# A nanobody against a putative quinol monooxygenase

The target was a putative quinol monooxygenase from Acuticoccus, or possibly one domain of it: MPKVAILPIFELRPGCRPDFVARVKRQRDDTLREEPGCLRFDVLEPDIASDRVVLYEVYETQDDLDRHRETAHYASFREDTDPLVQSVDRSVFTVLD

The starting nanobody was: QVQLVESGGGSVQPGESLRLSCQASGRSFSDYSMAWYRQAPGKQRELVARITSGGITKYGDSAWGRFTISRDNTRNTVYLQMTSLNVEDTAVYYCNGEYEGGGPYRYWSEYWGRGTQVTVSS

This is the structural model for those sequences.
């Protein structure tokens, strides 16, 4: 049964990266604590200074990913961070063995 | 790859009307669902209106038949016509665009404008 991954790429408003990183680390902790179906959640930054943050998230099933987006803690994360974000792109991947 | 720029905000008195515009740059505007959100001081950002790529509209509770969203795909522009404005409509209004691709490359993106201030005061 293949796992599902997403790779959200956030472009942040100028100067917003420190606040966004602090908030998304709490989202990471909430997700890993509350969602057994979340197998991995990394917060990544580029090697160089930029307003970009990347997440790498792995879920056991597509249903687990769908439920993640319906959680109260995800809604709270969006509420707090939408003002900091210029754009986000993400794609859903199947993890290959 | 998409930039959204709002215009048309300003100061008006209660009962007056205002038309906001959002100009999208980049390709494939006609494939996006477009929306207006607003955020008043001390409040959460809330949906005002949404229009799908196919032209289907949805309005937030605060719009109460007073606001109309529309789009012009030849000009890559989405509009919010606001009428019967009151002091509770004072907020920064944000343009939003969303695209979801469901083919072999499952893909989702979301873009926000910088916002335009609307102030309603007597």
């Amino acid at each position: 049964m293949p796992k599902v991954a997403i790779l959200p790429i956030f472009e942040l408003r100028p100067g917003c990266r420190p606040d966004f990183v602090a908030r998304v680390k709490r989202q990471r902790d909430d997700t890993l604590r509350e969602e057994p179906g979340c197998l991995r959640f990394d917060v990544l930054e580029p090697d160089i200074a930029s307003d970009r943050v990347v997440l790498y998230e792995v879920y056991e099933t597509q249903d687990d990913l769908d439920r993640h987006r319906e959680t109260a803690h995800y809604a709270s994360f969006r509420e707090d961070t939408d003002p900091l974000v210029q754009s986000v792109d993400r794609s859903v991947f199947t993890v290959l063995d | 790859q998409v930039q959204l720029v709002e215009s048309g905000g300003g100061s008006v008195q209660p009962g007056e009307s205002l038309r906001l515009s959002c100009q999208a740059s980049g390709r494939s505007f006609s494939d996006y669902s477009m929306a207006w959100y607003r955020q008043a001081p001390g409040k959460q950002r809330e949906l005002v209106a949404r229009i799908t790529s196919g032209g289907i509209t949805k309005y937030g509770d605060s719009a109460w038949g007073r606001f109309t969203i529309s789009r012009d795909n030849t000009r890559n522009t989405v509009y919010l016509q606001m009428t019967s404005l009151n002091v509770e409509d004072t907020a920064v209004y944000y343009c939003n665009g969303e695209y979801e691709g469901g083919g072999p490359y499952r893909y989702w993106s979301e873009y926000w404008g910088r916002g335009t201030q609307v102030t309603v005061s007597s």

The site was the target's strand from Q86 to V92 and the neighbouring helices, rich in charged residues. The nanobody's CDR3 lay along that strand, with backbone hydrogen bonds from R106, W108, E110 and framework W112 to target V92, R90, V88 and Q86, respectively. The intervening Y107, S109 and Y111 gathered around target D89.

All structures and effects on binding were computed, not measured. Numbering is sequential along each chain. Every change was made in the nanobody, and each mutant was compared with the template, the best design up to that point.

## R106->D and S109->N

The mutant with R106->D and S109->N underperformed in silico. In the template, R106 bonded to target V92 through its backbone and S109 rested against target D89. The mutant could not be placed reliably, leaving its contacts unknown.

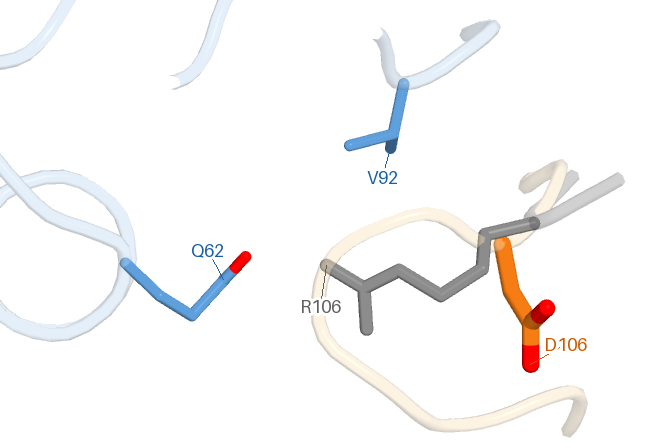
R106->D near target Q62 and V92, with the old side chain gray, the new one orange and target residues blue. In every panel, a dashed line is a polar contact in that particular model; the text follows the consensus of the predictions, so the two can differ.

## R106->D and W108->Y

Pairing R106->D with W108->Y was predicted to destabilize the complex, and no dependable model emerged. W108 had lain against target R90, and a smaller ring may cover that arginine less well, though the aspartate could equally be responsible.

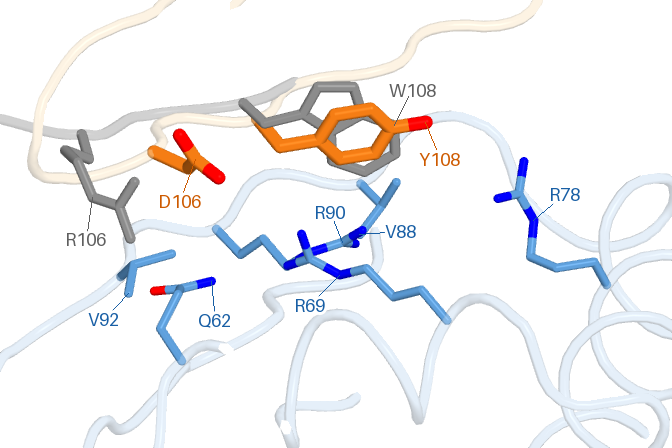
W108->Y and R106->D with target Q62, R69, R78, V88, R90 and V92.

## G54->D, R106->G and S109->N

With G54->D, R106->G and S109->N, the modelled interface deteriorated and the binding mode became uncertain. G54, in CDR2, had made no lasting target contact. Glycine at 106 might have loosened the paired backbone.

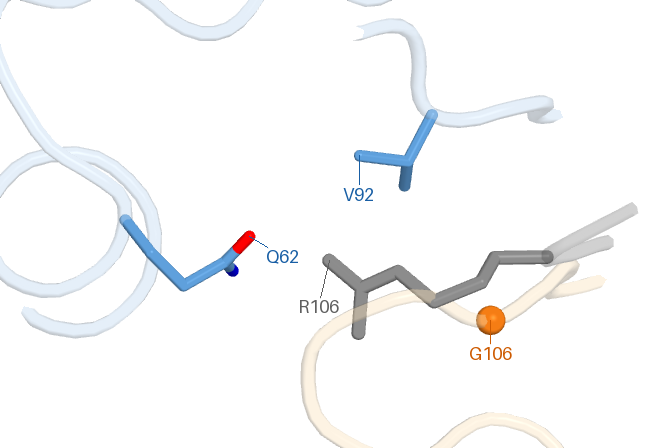
R106->G beside target Q62 and V92.

## Y107->T, S109->I and Y111->R

Together, Y107->T, S109->I and Y111->R left the score essentially unchanged. Both tyrosines had hydrogen-bonded to target D89. T107 bonded to target S91 instead, I109 only grazed the strand, and R111 formed a salt bridge with D89 and a hydrogen bond to the target V88 backbone. Gains and losses apparently cancelled, and the template was kept.

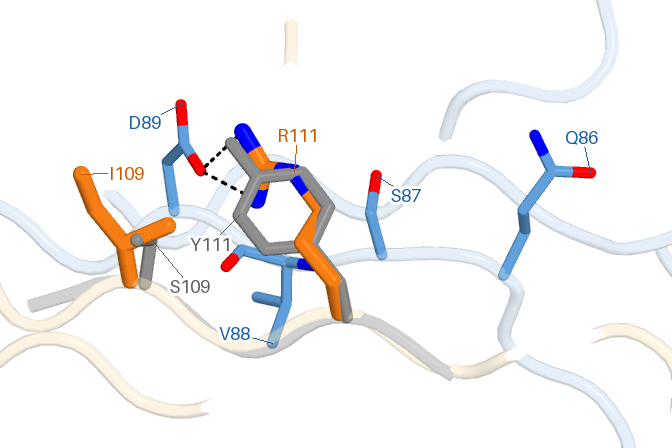
Y111->R and S109->I along target Q86, S87, V88 and D89.

## Y107->D, S109->G and Y111->F

The combination of Y107->D, S109->G and Y111->F was inferior by the score, with no trustworthy placement. It removed both hydroxyls that had bonded to target D89 and introduced a nearby negative charge, plausibly a poor match for that carboxylate.

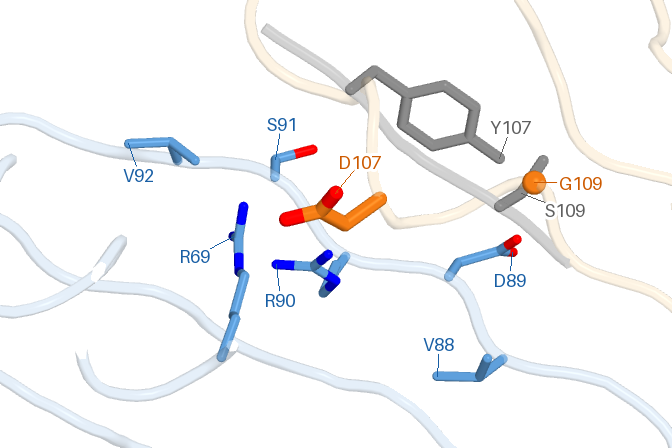
Y107->D and S109->G, overlaid on the template's pose, with target R69 and V88 to V92.

## S109->R and Y111->R

S109->R with Y111->R weakened the modelled interaction and left the pose unresolved. Although arginine complements target D89 in charge, it may have been too long for the spot where S109 sat. R111 had been accommodated earlier, in different company.

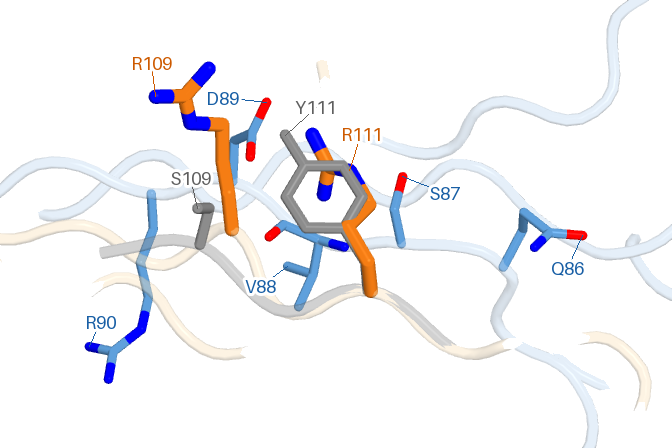
S109->R and Y111->R, overlaid on the template's pose, with target Q86 to R90.

## R106->D and S109->R

The mutant carrying R106->D and S109->R underperformed in silico, again without a credible pose. It altered the residues contacting target V92 and D89. Both changes had appeared in inferior mutants, but neither alone.

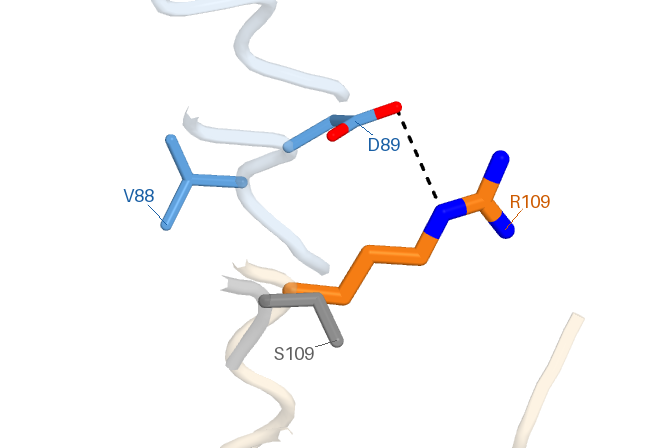
S109->R next to target V88 and D89.

## Y107->R and S109->A

Y107->R with S109->A was predicted to stabilize the complex. R107 replaced the tyrosine's hydrogen bond to target D89 with a salt bridge, while A109 stayed against that aspartate. Charge pairing beside a small neighbour probably outweighed the lost contact between framework R45 and target P83. This became the template.

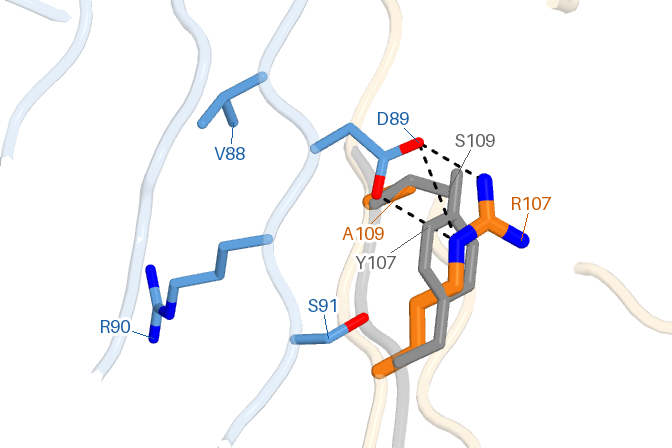
Y107->R and S109->A with target V88, D89, R90 and S91.

## P104->R and E110->V

With P104->R and E110->V, the modelled interface improved greatly. E110 had formed a salt bridge with target R78 but also sat near the like-charged target D82. Valine kept the backbone bond to target V88 and added packing against it, suggesting that this spot suited a nonpolar group. R104 only brushed target Q62 and V92, where proline had made no stable contact.

Elsewhere, binder E100 paired with target R69, W108 settled against R69, and W112 met target D82 while losing one backbone bond to Q86. The two changes could not be credited separately, and both were carried forward.

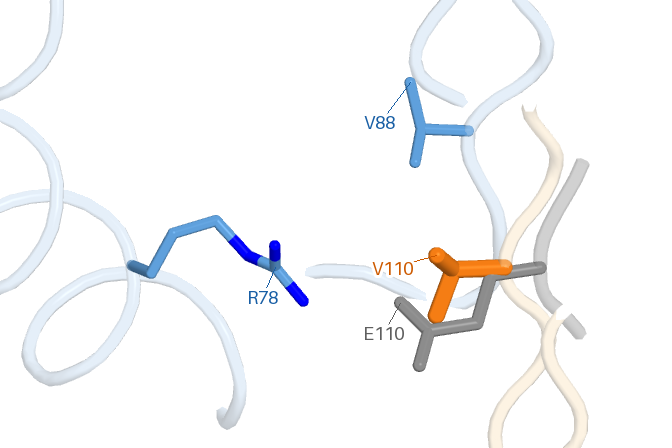
E110->V with target R78 and V88.

## E100->W and R106->E

E100->W plus R106->E was far inferior by the score and gave no reliable complex. Tryptophan could not reproduce E100's salt bridge to target R69, and glutamate reversed the charge at 106, near an acidic target helix. Either might have mattered.

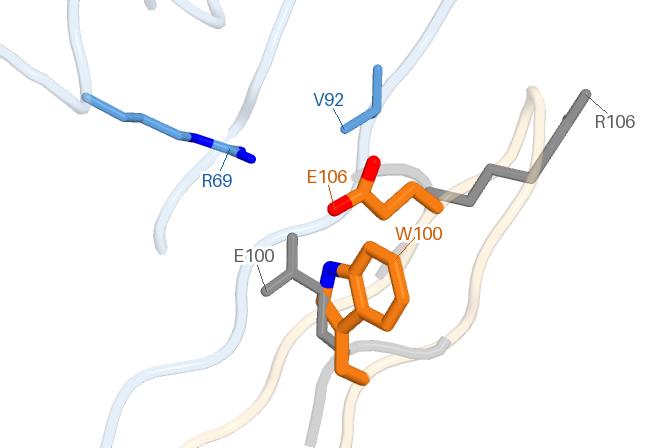
R106->E and E100->W with target R69 and V92.

## Y105->M, R106->L and Y111->G

After Y105->M, R106->L and Y111->G, the modelled interaction became much weaker and its geometry indeterminate. Y105 had only skimmed target R90 and V92, but Y111 had leaned on target S87. Glycine there may have cost both packing and strand rigidity.

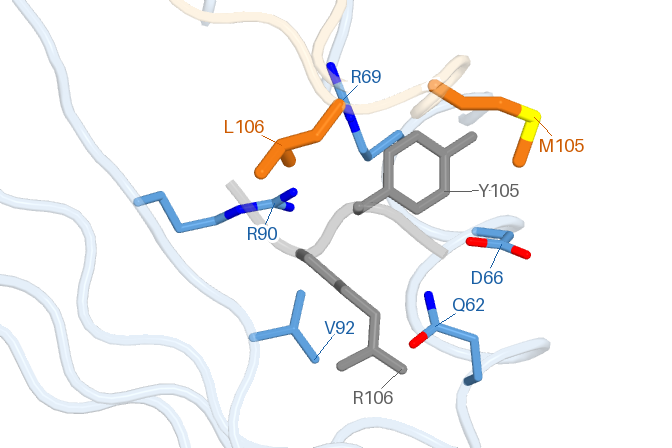
R106->L and Y105->M, overlaid on the template's pose, with target Q62, D66, R69, R90 and V92.

## Y32->F, R107->Y and A109->S

The mutant with Y32->F, R107->Y and A109->S outperformed the template in silico. Two changes restored starting residues. Y107 gave up the salt bridge to target D89 and lay against target S91, while S109 now hydrogen-bonded to D89. Binder E100 lost target R69, but R104 gained salt bridges to target D63 and D66, which may explain the gain. Position 32, in CDR1, had no persistent target contact either way, so the contacts leave its role unexplained. All three changes entered the template.

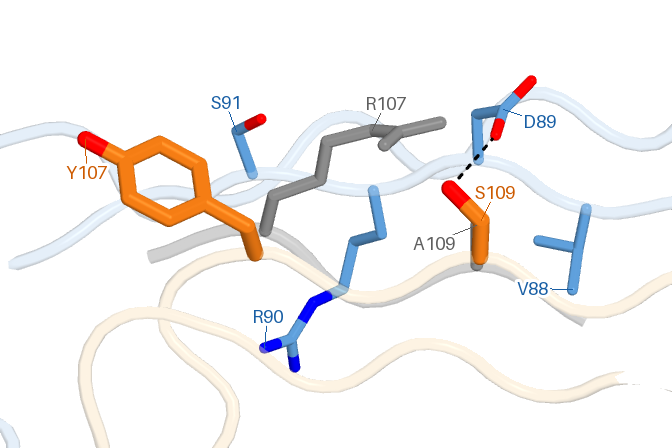
R107->Y and A109->S beside target V88, D89, R90 and S91.

## R104->Y, V110->F and Y111->W

R104->Y, V110->F and Y111->W were predicted to destabilize the complex severely. F110 reached target D82 and V85 as well as V88, and W111 added contact with target D89. However, Y104 lost both salt bridges, the pose shifted, and binder Y105 lost its contacts with target R69 and R90. The extra bulk apparently did not compensate.

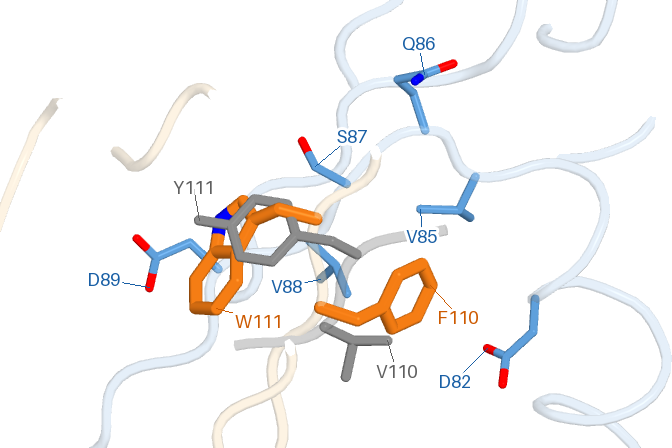
V110->F and Y111->W with target D82 and V85 to D89.

## R104->S, Y105->D and R106->E

The modelled interface deteriorated sharply with R104->S, Y105->D and R106->E, leaving no convincing pose. Two positive charges gave way to two negative ones near target D63 and D66, so repulsion is a reasonable guess. The ring that had rested on target R69 was also gone.

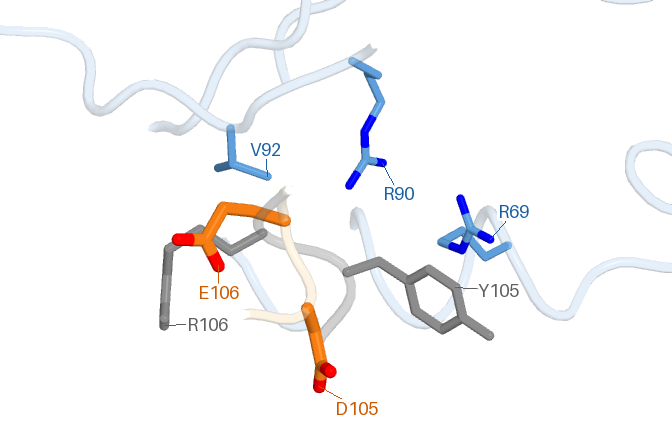
R106->E and Y105->D, overlaid on the template's pose, with target R69, R90 and V92.

## Y105->Q and V110->T

Y105->Q with V110->T underperformed badly in silico. Q105 lost the tyrosine's contacts with target R69 and R90. T110, valine's polar lookalike, kept the backbone bond to target V88 but not the packing. Binder W108 moved from target R78 and V88 toward I6 and V92, and Y107 took over S109's bond to target D89. Nonpolar packing seems to have mattered here.

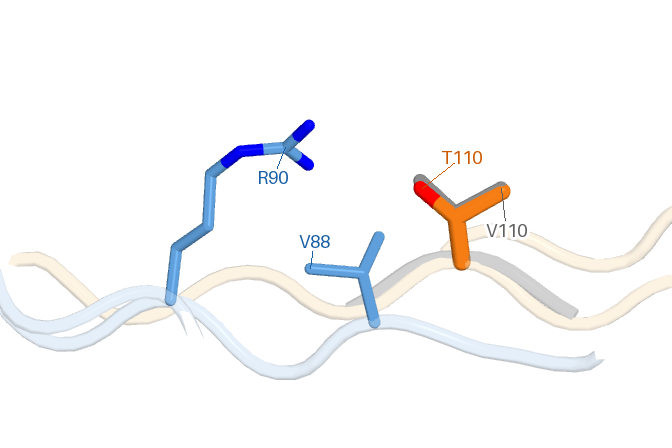
V110->T with target V88 and R90.

## R104->A, R106->K and V110->A

R104->A, R106->K and V110->A made the modelled interaction far weaker. K106 and A110 preserved their backbone bonds, but A104 lost the salt bridges, A110 no longer packed against target V88, and binder S109 lost its hydrogen bond to target D89. Backbone pairing alone appeared insufficient.

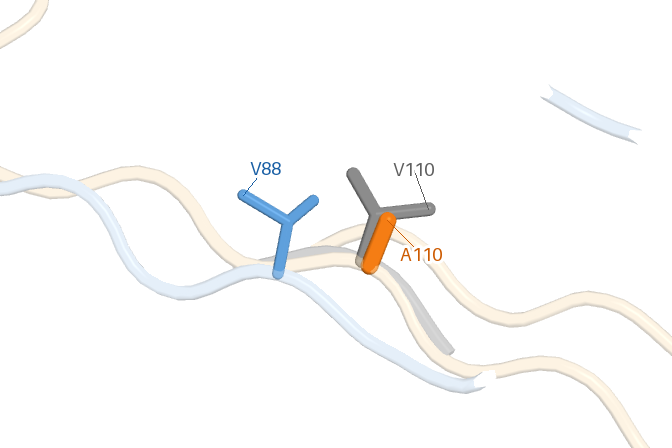
V110->A facing target V88.

## R104->Y and S109->T

The pair R104->Y and S109->T was markedly inferior by the score. T109 retained the hydrogen bond to target D89, whereas Y104 lost hold of target Q62, D63 and D66, making it the likelier cause. Binder Y105 also lost its backbone bond to target R90, and E100's renewed salt bridge with target R69 did not offset the losses.

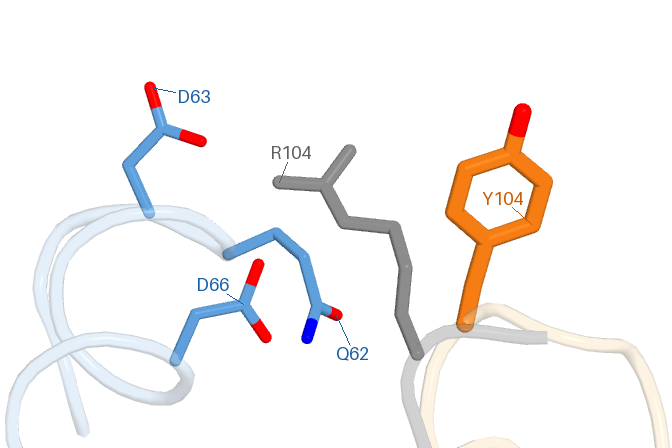
R104->Y near target Q62, D63 and D66.

## R106->D and V110->M

R106->D with V110->M was predicted to destabilize the complex strongly, and the mutant's position remained uncertain. Methionine may have fitted against target V88 less neatly than valine, but every mutant with an acid at 106 had likewise lacked a reliable pose.

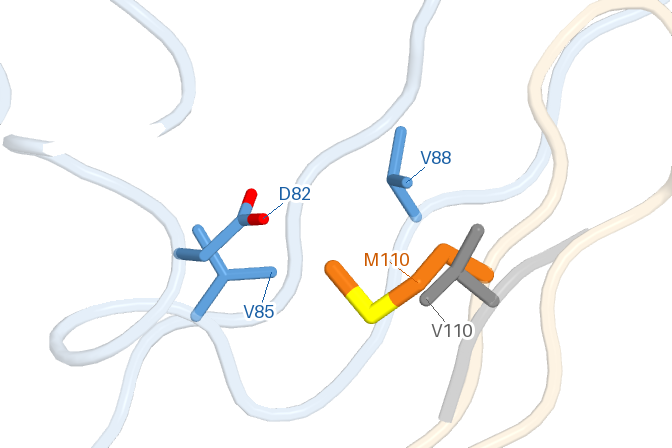
V110->M with target D82, V85 and V88.

## What the target wants

The best design was the template produced by Y32->F, R107->Y and A109->S: QVQLVESGGGSVQPGESLRLSCQASGRSFSDFSMAWYRQAPGKQRELVARITSGGITKYGDSAWGRFTISRDNTRNTVYLQMTSLNVEDTAVYYCNGEYEGGGRYRYWSVYWGRGTQVTVSS

Its net changes were Y32->F, P104->R and E110->V. It far outperformed the starting nanobody in silico, with a confidently modelled interface.

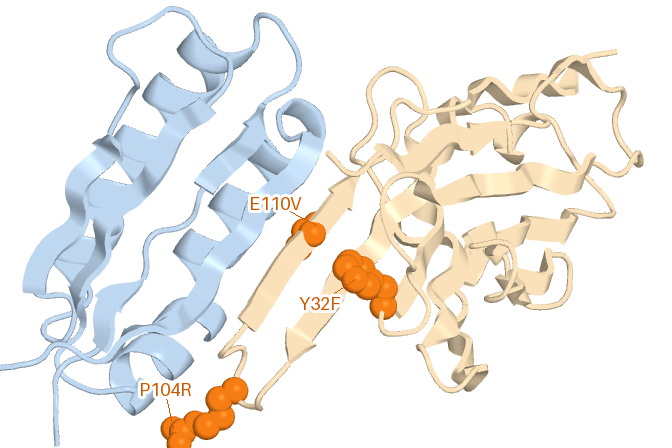
The final complex, target pale blue and nanobody pale orange, with side chains that differ from the start as orange spheres.

The predictions favored backbone pairing from binder positions 106, 108, 110 and 112 to the target's Q86 to V92 strand, supported by arginine at 104 for target D63 and D66 and a compact, nonpolar valine at 110 for target V88. The best design also kept aromatics at 105 and 108 against the target's arginines, and tyrosine at 111 against target S87. Around target D89, the models favored a small residue at 109, with tyrosine or arginine at 107 depending on context.

The predictions argued against acids at 105 to 107, arginine at 109, and replacing R104, R106 or V110. Because the changes always came in groups, these preferences remain inferences from combinations.